The target was a GIY-YIG nuclease family protein.

Target sequence: MRERSPCVYIMASGHYGTLYTGATADIVARVLQHREGTFDGFTKEHGCTRLVWFDTTATMDDAFTAEKRTKRWRRDWKIVLIERDNPNWDDLAISLGLPPIAKS

Starting minibinder: GLTFREFLRKTYPDSLARLLARLEENGPGTVEALDNPDPEDPDSEEQPDVRLDLSDPFDRSFFERVAQAYEDAKAAWEAAQ

The predicted pose of the binder on its target:
Amino acid sequence: MRERSPCVYIMASGHYGTLYTGATADIVARVLQHREGTFDGFTKEHGCTRLVWFDTTATMDDAFTAEKRTKRWRRDWKIVLIERDNPNWDDLAISLGLPPIAKS
Amino acid sequence: GLTFREFLRKTYPDSLARLLARLEENGPGTVEALDNPDPEDPDSEEQPDVRLDLSDPFDRSFFERVAQAYEDAKAAWEAAQ
């Protein structure tokens, strides 16, 4: 069985925090990269290390299309999307098997 | 009984409850009802002037889900009267 999981996702800096939208073929690896500050830029600068929403897609092309469109969404539409299934803004990475974040 | 807005606030996450209330106020069958920023989110003030584009399937799915949630909420509220 192949473990490929194209995803569009939203990271947050905390409850009602700054939001970042991305796409990936491996959500676990990508969240670890965000947590470690591997990417220079927005998520490192704003501490967007909590995975607050994601959705799998059939292909990476679908994930990139969703990412491109969702990046332009208004903040309150993204918050509605998050809170529909994650009203407490829990770190969904924990449900994927990652440990809780210990921030310095 | 509860007003519809009170019912929404008790039943749904805050962001969805506020969005559904704006839909009722502005006309739930229109994309334009979703164009207004949420005045209760202090970080919504500086947003791009963007509208949902129903020719885009991702935007259409979002709009359809919100419209359905409004109809479900209205029916549930009426049943609870």
């Amino acid at each position: 069985m192949r473990e490929r999981s194209p995803c569009v996702y939203i990271m947050a800096s905390g409850h009602y925090g700054t939001l970042y939208t991305g796409a990936t073929a491996d959500i676990v690896a990508r969240v670890l990269q965000h947590r470690e500050g591997t990417f220079d830029g927005f998520t490192k600068e704003h501490g967007c290390t909590r995975l607050v929403w994601f959705d799998t897609t059939a292909t990476m092309d679908d994930a990139f299309t969703a990412e491109k469109r969702t990046k332009r969404w208004r903040r309150d539409w993204k918050i509605v999307l998050i809170e529909r299934d994650n009203p407490n803004w829990d770190d969904l990475a924990i449900s994927l098997g990652l440990p809780p974040i210990a921030k310095s | 009984g509860l007003t519809f807005r009170e019912f929404l606030r008790k039943t749904y996450p805050d962001s969805l409850a506020r969005l559904l209330a704006r839909l009722e106020e502005n006309g739930p069958g229109t994309v334009e009802a979703l164009d207004n920023p949420d005045p209760e989110d202090p970080d919504s003030e500086e947003q791009p002037d963007v509208r949902l584009d129903l020719s885009d399937p991702f935007d259409r799915s979002f709009f359809e889900r919100v419209a359905q949630a409004y109809e479900d909420a209205k029916a549930a509220w009426e049943a609870a009267q």

All structures and binding outcomes here were predicted computationally rather than measured.

The first mutant was D14I, in the binder's second helix, where Asp14 only grazed the target's Glu83. The replacement left the binder weaker in the prediction, so the starting sequence stayed as the working design. The mutant could not be placed reliably on the target, and so faint an original contact does not explain why.

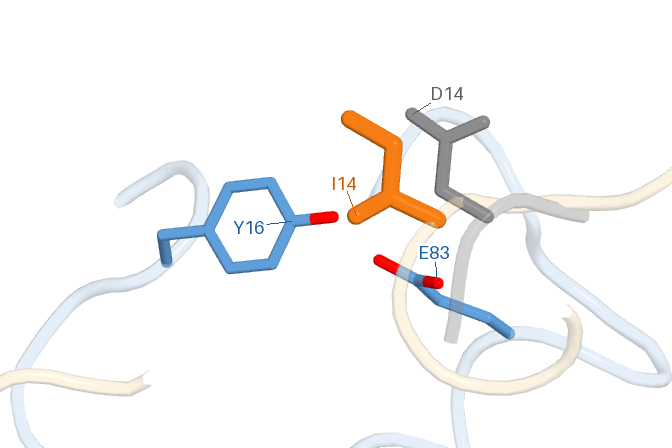
D14I with target Tyr16 and Glu83, showing the old side chain in gray, the new one in orange and the target's residues in blue. These views use one predicted model apiece and draw its polar contacts as dashes; some don't hold up in repeat predictions, and the text doesn't count them.

F58L and D59I came together in helix 5. Binder Phe58 had rested against target Ala66, Thr70 and Trp73, while Asp59 made a salt bridge to target Arg69 and a hydrogen bond to Trp73. My read on the pair: probably a loss in predicted affinity. No trustworthy bound structure emerged. A smaller hydrophobic surface, the missing negative charge or both could have been responsible.

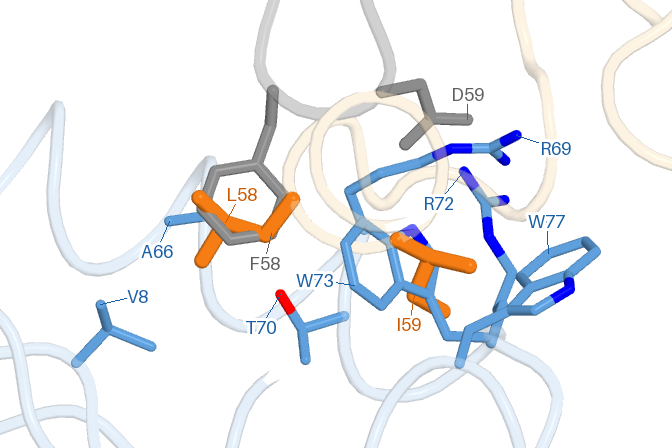
F58L and D59I overlaid on the earlier pose, with target Val8, Ala66, Arg69, Thr70, Arg72, Trp73 and Trp77.

D59Q and R65D changed that same aspartate along with binder Arg65, which lay against the target's Arg84 despite their shared positive charge. With these replacements, the binder was predicted to rank below the working design. Its placement was uncertain. An acid near Arg84 looks reasonable on paper, but any benefit may have been outweighed by glutamine's inability to form a salt bridge with Arg69.

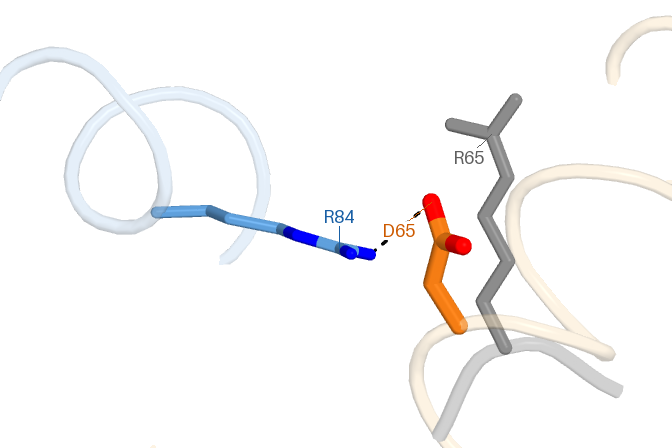
R65D beside target Arg84.

R51Y altered a binder loop residue that had a backbone hydrogen bond with target Arg69. It left a weaker predicted binder, with no dependable pose. A backbone bond does not require a particular side chain, so the contacts offer little explanation.

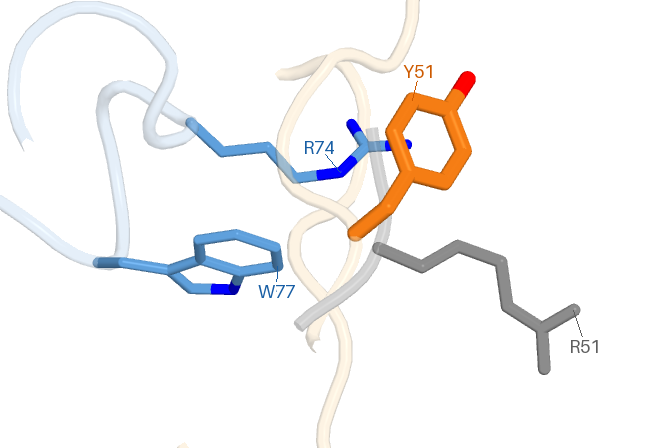
R51Y overlaid on the earlier pose, with target Arg74 and Trp77.

R18W replaced an arginine in binder helix 2 that hydrogen-bonded to target Tyr16. I read this one as a probable drop in computed affinity. The model did not settle on a binding arrangement. A bulky, rigid indole may have been a poor substitute for a flexible, charged hydrogen-bond donor.

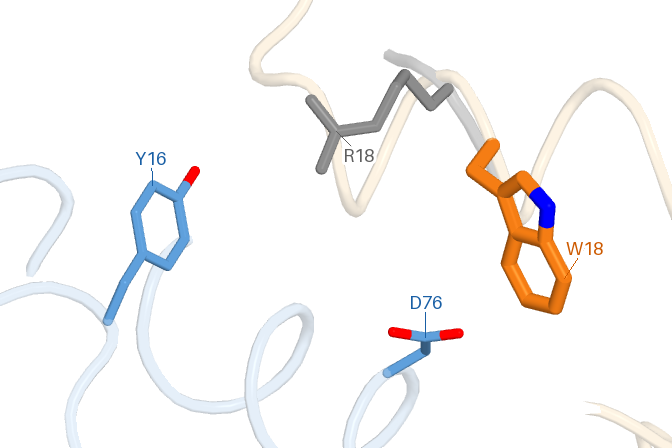
R18W with target Tyr16 and Asp76.

L16A shortened a leucine on the same helix that only brushed target Val80. With alanine there, the modelled binder likely ranked below the working design, and its position on the target was unclear. The leucine may have helped support the binder's own fold, since its direct contact seemed too light to account for the loss.

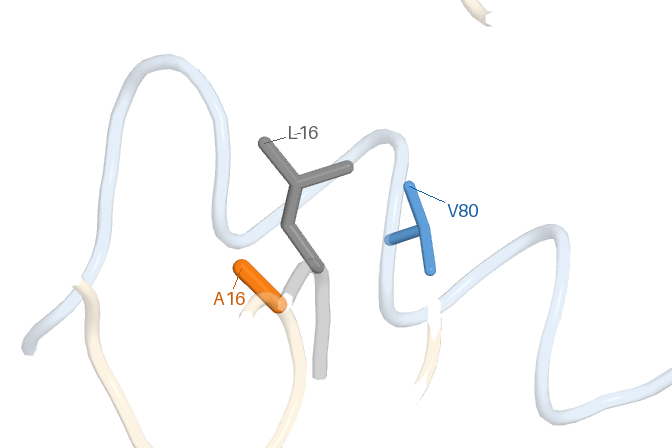
L16A overlaid on the earlier pose, with target Val80.

D14P and D35N removed two binder acids: Asp14, at the fringe of target Glu83, and Asp35 in helix 3, which had a backbone hydrogen bond with target Arg74. The pair left the binder much stronger by prediction, and this became the working design. Pro14 lightly touched target Tyr16 and Glu83, Asn35 kept the backbone bond, and binder Asp41 lost its salt bridge to target Arg75. Those contacts hardly explain so large a gain. Proline may have steadied the start of helix 2, or removing a charge near Glu83 may have helped, but neither replacement was tested alone.

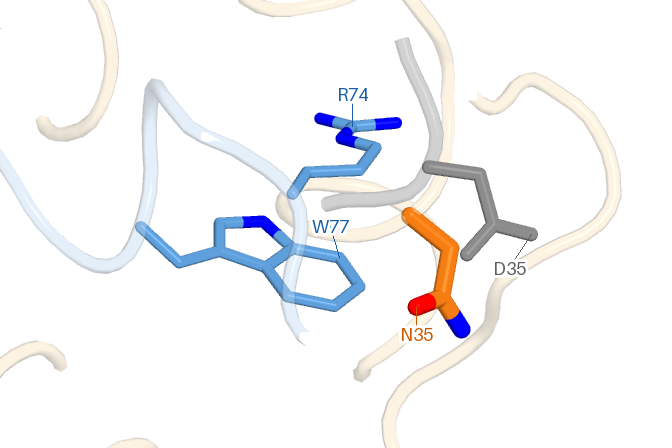
D35N with target Arg74 and Trp77.

P13S and Q47N changed two binder loop residues, Pro13 lying against target Glu83 and Gln47 against target Arg74. My read: probably a loss in modelled affinity. Ser13 hydrogen-bonded to Glu83 and binder Ser15 to target Tyr16, but the backbone bonds from binder Ser15 and Leu16 to Glu83 disappeared. Asn47 only skimmed target Arg72, Trp73 and Arg74, perhaps because it is one methylene shorter than glutamine.

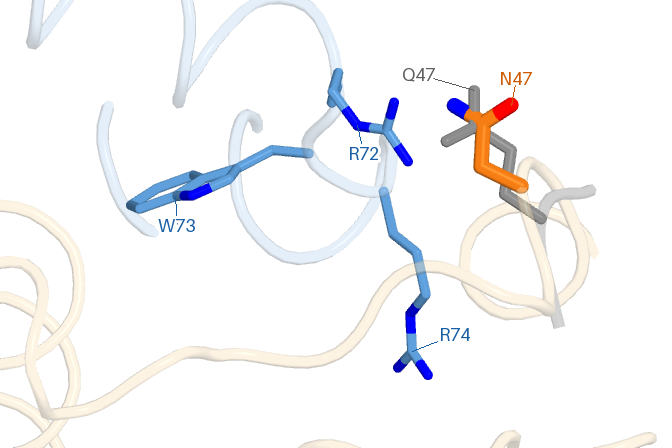
Q47N with target Arg72, Trp73 and Arg74.

L19I swapped a helix 2 leucine, seated against target Val80, for its isomer. The mutant was predicted to rank alongside the working design and was not kept. Ile19 still met Val80, suggesting that either branching pattern could cover this hydrophobic spot.

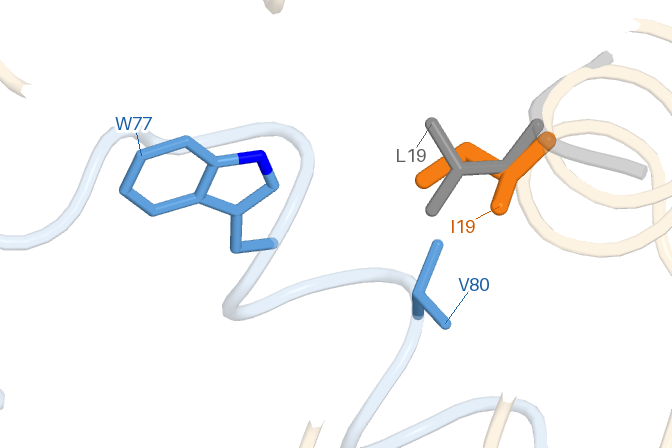
L19I with target Trp77 and Val80.

D59I was then made alone. Binder Asp59 had been nestled against target Arg69 and Trp73, with a salt bridge to the first and a hydrogen bond to the second. The replacement left a far weaker predicted binder that could not be positioned with confidence. Isoleucine's side chain can make neither polar interaction, which probably accounts for the damage.

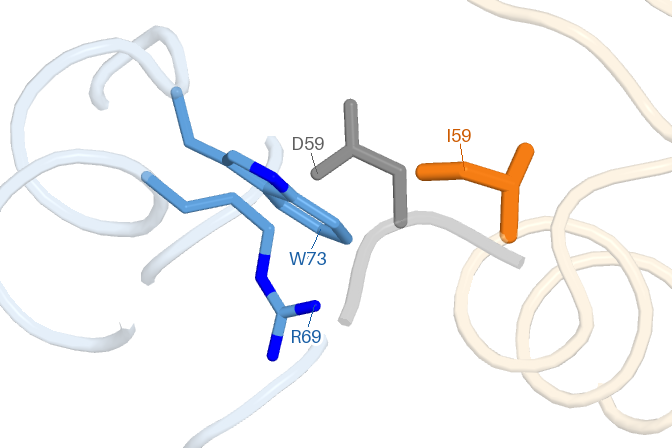
D59I with target Arg69 and Trp73.

L16Q and D59N put amides at that position and at binder Leu16, which now touched target Arg84 and had a backbone hydrogen bond with target Glu83. Here my read was probably a large loss in predicted affinity. Gln16 made only glancing contacts. Asn59 kept the hydrogen bond to target Trp73 but not the salt bridge to Arg69, which paired with binder Asp56 instead. That suggests the charge at 59 mattered, though Gln16 may share the blame.

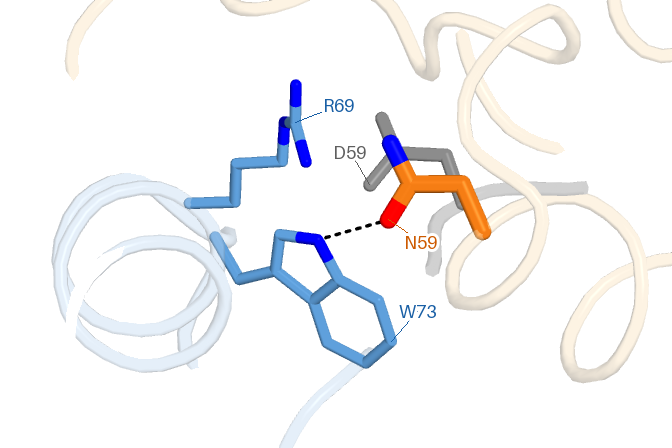
D59N with target Arg69 and Trp73.

D41G and R51L were both in binder loops, where Asp41 sat near the similarly charged target Asp76 and Arg51 had its backbone bond with target Arg69. The modelled binder likely ranked level with the working design, which stayed unchanged. Gly41 had no lasting target contact, and Leu51 preserved the backbone bond. Any relief from repulsion may have been offset as binder Asp38 came near target Asp76, and binder Arg22 near target Arg74.

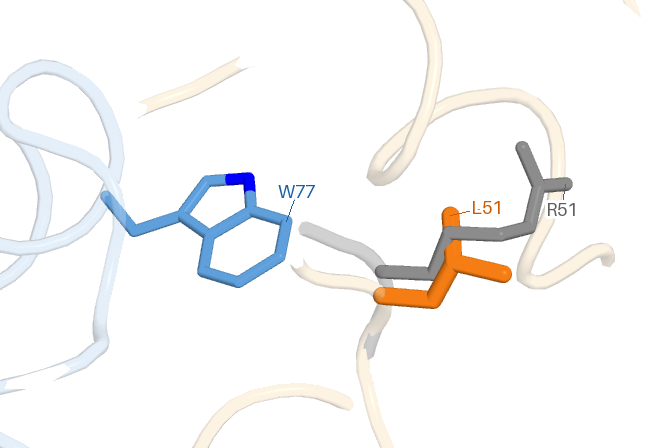
R51L beside target Trp77.

L52T and F62M changed two binder residues that both pressed against target Trp73 and Trp77, with Phe62 also reaching target Val80 and Leu81. Together they left the binder far weaker in the calculation. No reliable complex was found. A small polar threonine and a flexible methionine probably covered this hydrophobic patch poorly, although their effects cannot be separated.

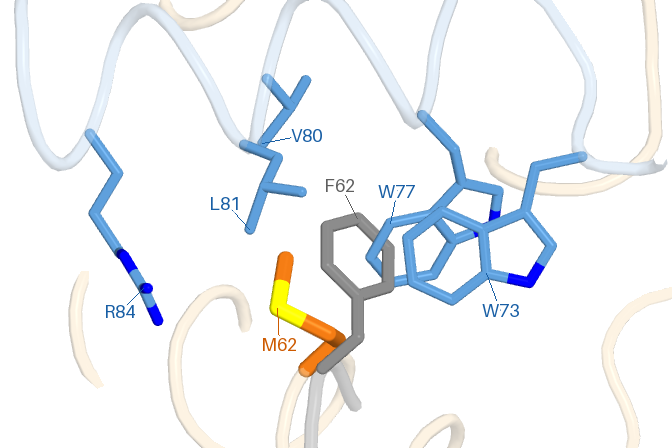
F62M with target Trp73, Trp77, Val80, Leu81 and Arg84.

P13S returned by itself, replacing the proline that leaned on target Glu83. My read on it: probably a gain in predicted affinity, and it joined the working design. Ser13 hydrogen-bonded to Glu83, binder Ser15 gained a hydrogen bond to target Asp76, and binder Leu16 settled onto target Val80. These apparently outweighed the loss of backbone bonds to target Glu83 and Trp77. The comparison also points to Q47N as the liability in the earlier pair.

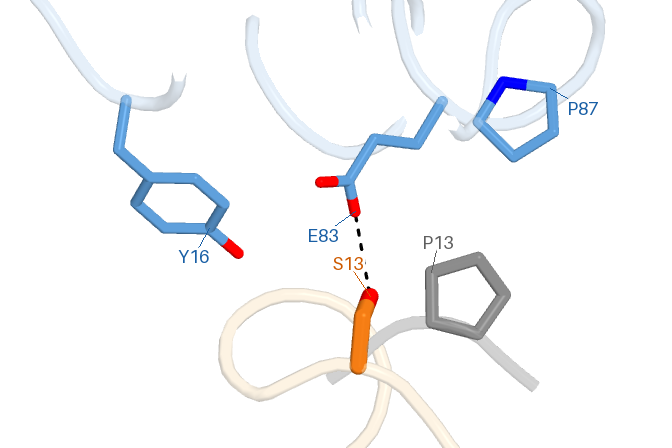
P13S with target Tyr16, Glu83 and Pro87.

L16A and L52D replaced the binder leucine on target Val80 and the one on target Trp73 and Trp77. With both, the binder was expected to rank far below the working design. The pose shifted: Ala16 touched target Ile79 and Val80, Asp52 found no stable partner, and binder Ser15 and Arg18 lost their polar bonds to target Asp76. Burying a carboxylate against tryptophans is costly, so I suspect Asp52, but L16A had also hurt on its own.

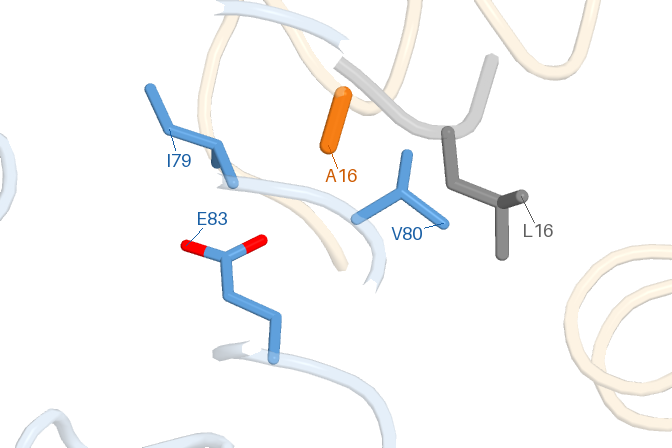
L16A with target Ile79, Val80 and Glu83.

S13R and R65Y exchanged the binder serine bonded to target Glu83 and the helix 5 arginine lying against target Arg84. They left a stronger predicted binder, and both were carried forward. Arg13 formed a salt bridge with Glu83, lay against target Pro87 and hydrogen-bonded to its backbone. Tyr65 rested on target Val80 and Arg84. Adding an attraction and removing a repulsion both plausibly helped, but neither was isolated.

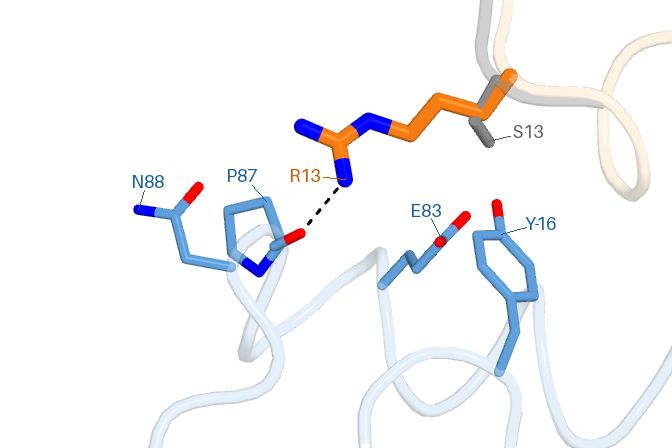
S13R with target Tyr16, Glu83, Pro87 and Asn88.

D49L and V50A changed neighbors in a binder loop. Asp49 had a salt bridge to target Arg72, while Val50 touched target Arg72, Trp73 and Trp77 and had a backbone hydrogen bond with Arg74. I read the prediction as probably no real difference, and the pair was not adopted. Leu49 lay against Arg74, and Ala50 kept the backbone bond and the Arg72 contact. A new backbone bond between binder Pro48 and Arg72 may have helped make up for what was lost.

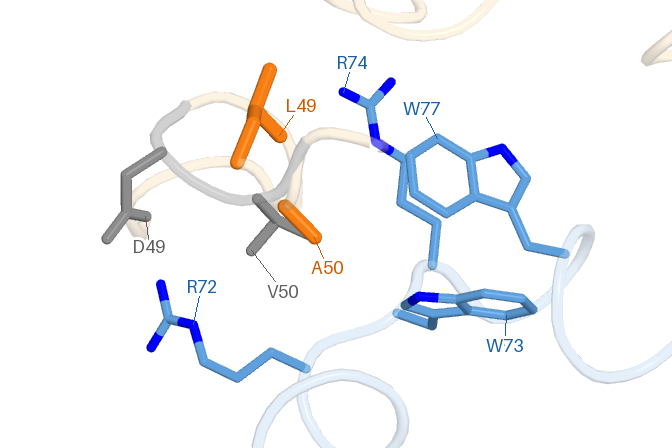
V50A and D49L with target Arg72, Trp73, Arg74 and Trp77.

D59F put an aromatic ring in place of the binder aspartate paired with target Arg69. With it, the computed binder likely ranked below the working design. Phe59 did lie against target Arg69 and Trp73, but the salt bridge was gone, as were binder Val50's backbone bond to target Arg74 and binder Asp56's packing against Arg69. Surface contact apparently could not substitute for the charge.

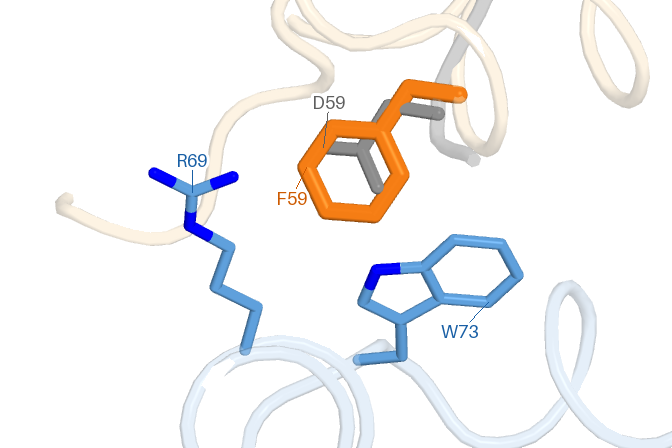
D59F with target Arg69 and Trp73.

L19F and N35R enlarged binder Leu19, which sat on target Trp77 and Val80, and binder Asn35, with its backbone bond to target Arg74. The pair left the binder much weaker by prediction. Phe19 extended onto target Asp76, while binder Ser15 lost its hold on that residue and binder Leu16 came off Val80. Arg35 scarcely reached Arg74. The ring may have crowded helix 2, and the two arginines may have repelled each other.

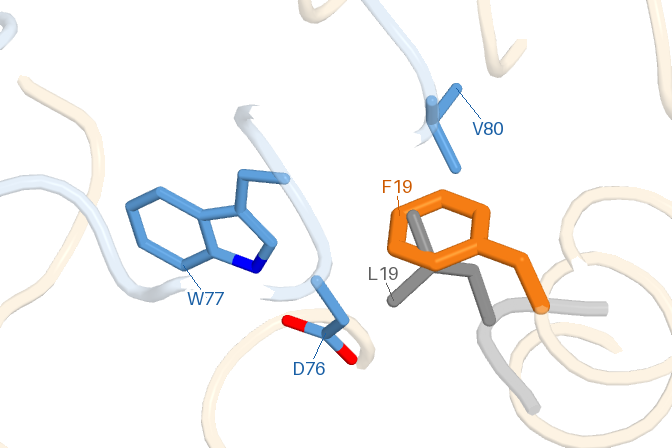
L19F with target Asp76, Trp77 and Val80.

The best design overall was the one reached with S13R and R65Y. Relative to the start it carried P13R, D14P, D35N and R65Y, and it was predicted to bind far better, with a confidently modelled interface.

Final sequence: GLTFREFLRKTYRPSLARLLARLEENGPGTVEALNNPDPEDPDSEEQPDVRLDLSDPFDRSFFEYVAQAYEDAKAAWEAAQ

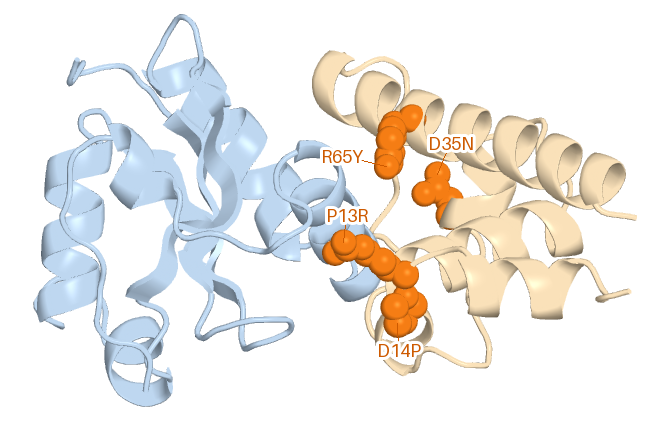
The final complex, with the target in pale blue, the binder in pale orange and the side chains that differ from the start as orange spheres.

Taken together, the predictions favored a binder that covered the target's hydrophobic patch of Trp73, Trp77, Val80 and Leu81. Binder Leu52 and Phe62 did much of that, flanked by Phe58, Leu16 and Leu19. Every mutant that shrank one of these or made it polar fared worse, though most carried a second replacement. Position 19 accepted isoleucine, whereas phenylalanine appeared only in a losing pair.

Around that patch, the predictions favored complementary charges. The clearest case was an aspartate at binder position 59 facing target Arg69, since every mutant with a neutral residue there ranked lower. The best design also set Arg13 against target Glu83, Arg18 and Ser15 against target Asp76, and a neutral aromatic Tyr65 beside target Arg84. Pro14 and Asn35 are best kept together, as their large predicted gain came jointly.

Binder positions 41 and 49 to 51 tolerated some change, with the backbone bonds at 50 and 51 preserved. The predictions argued against tyrosine at 51, isoleucine at 14, alanine at 16, tryptophan at 18 and shortening Gln47 to asparagine, and above all against losing the acid at 59 or uncovering the target's two tryptophans.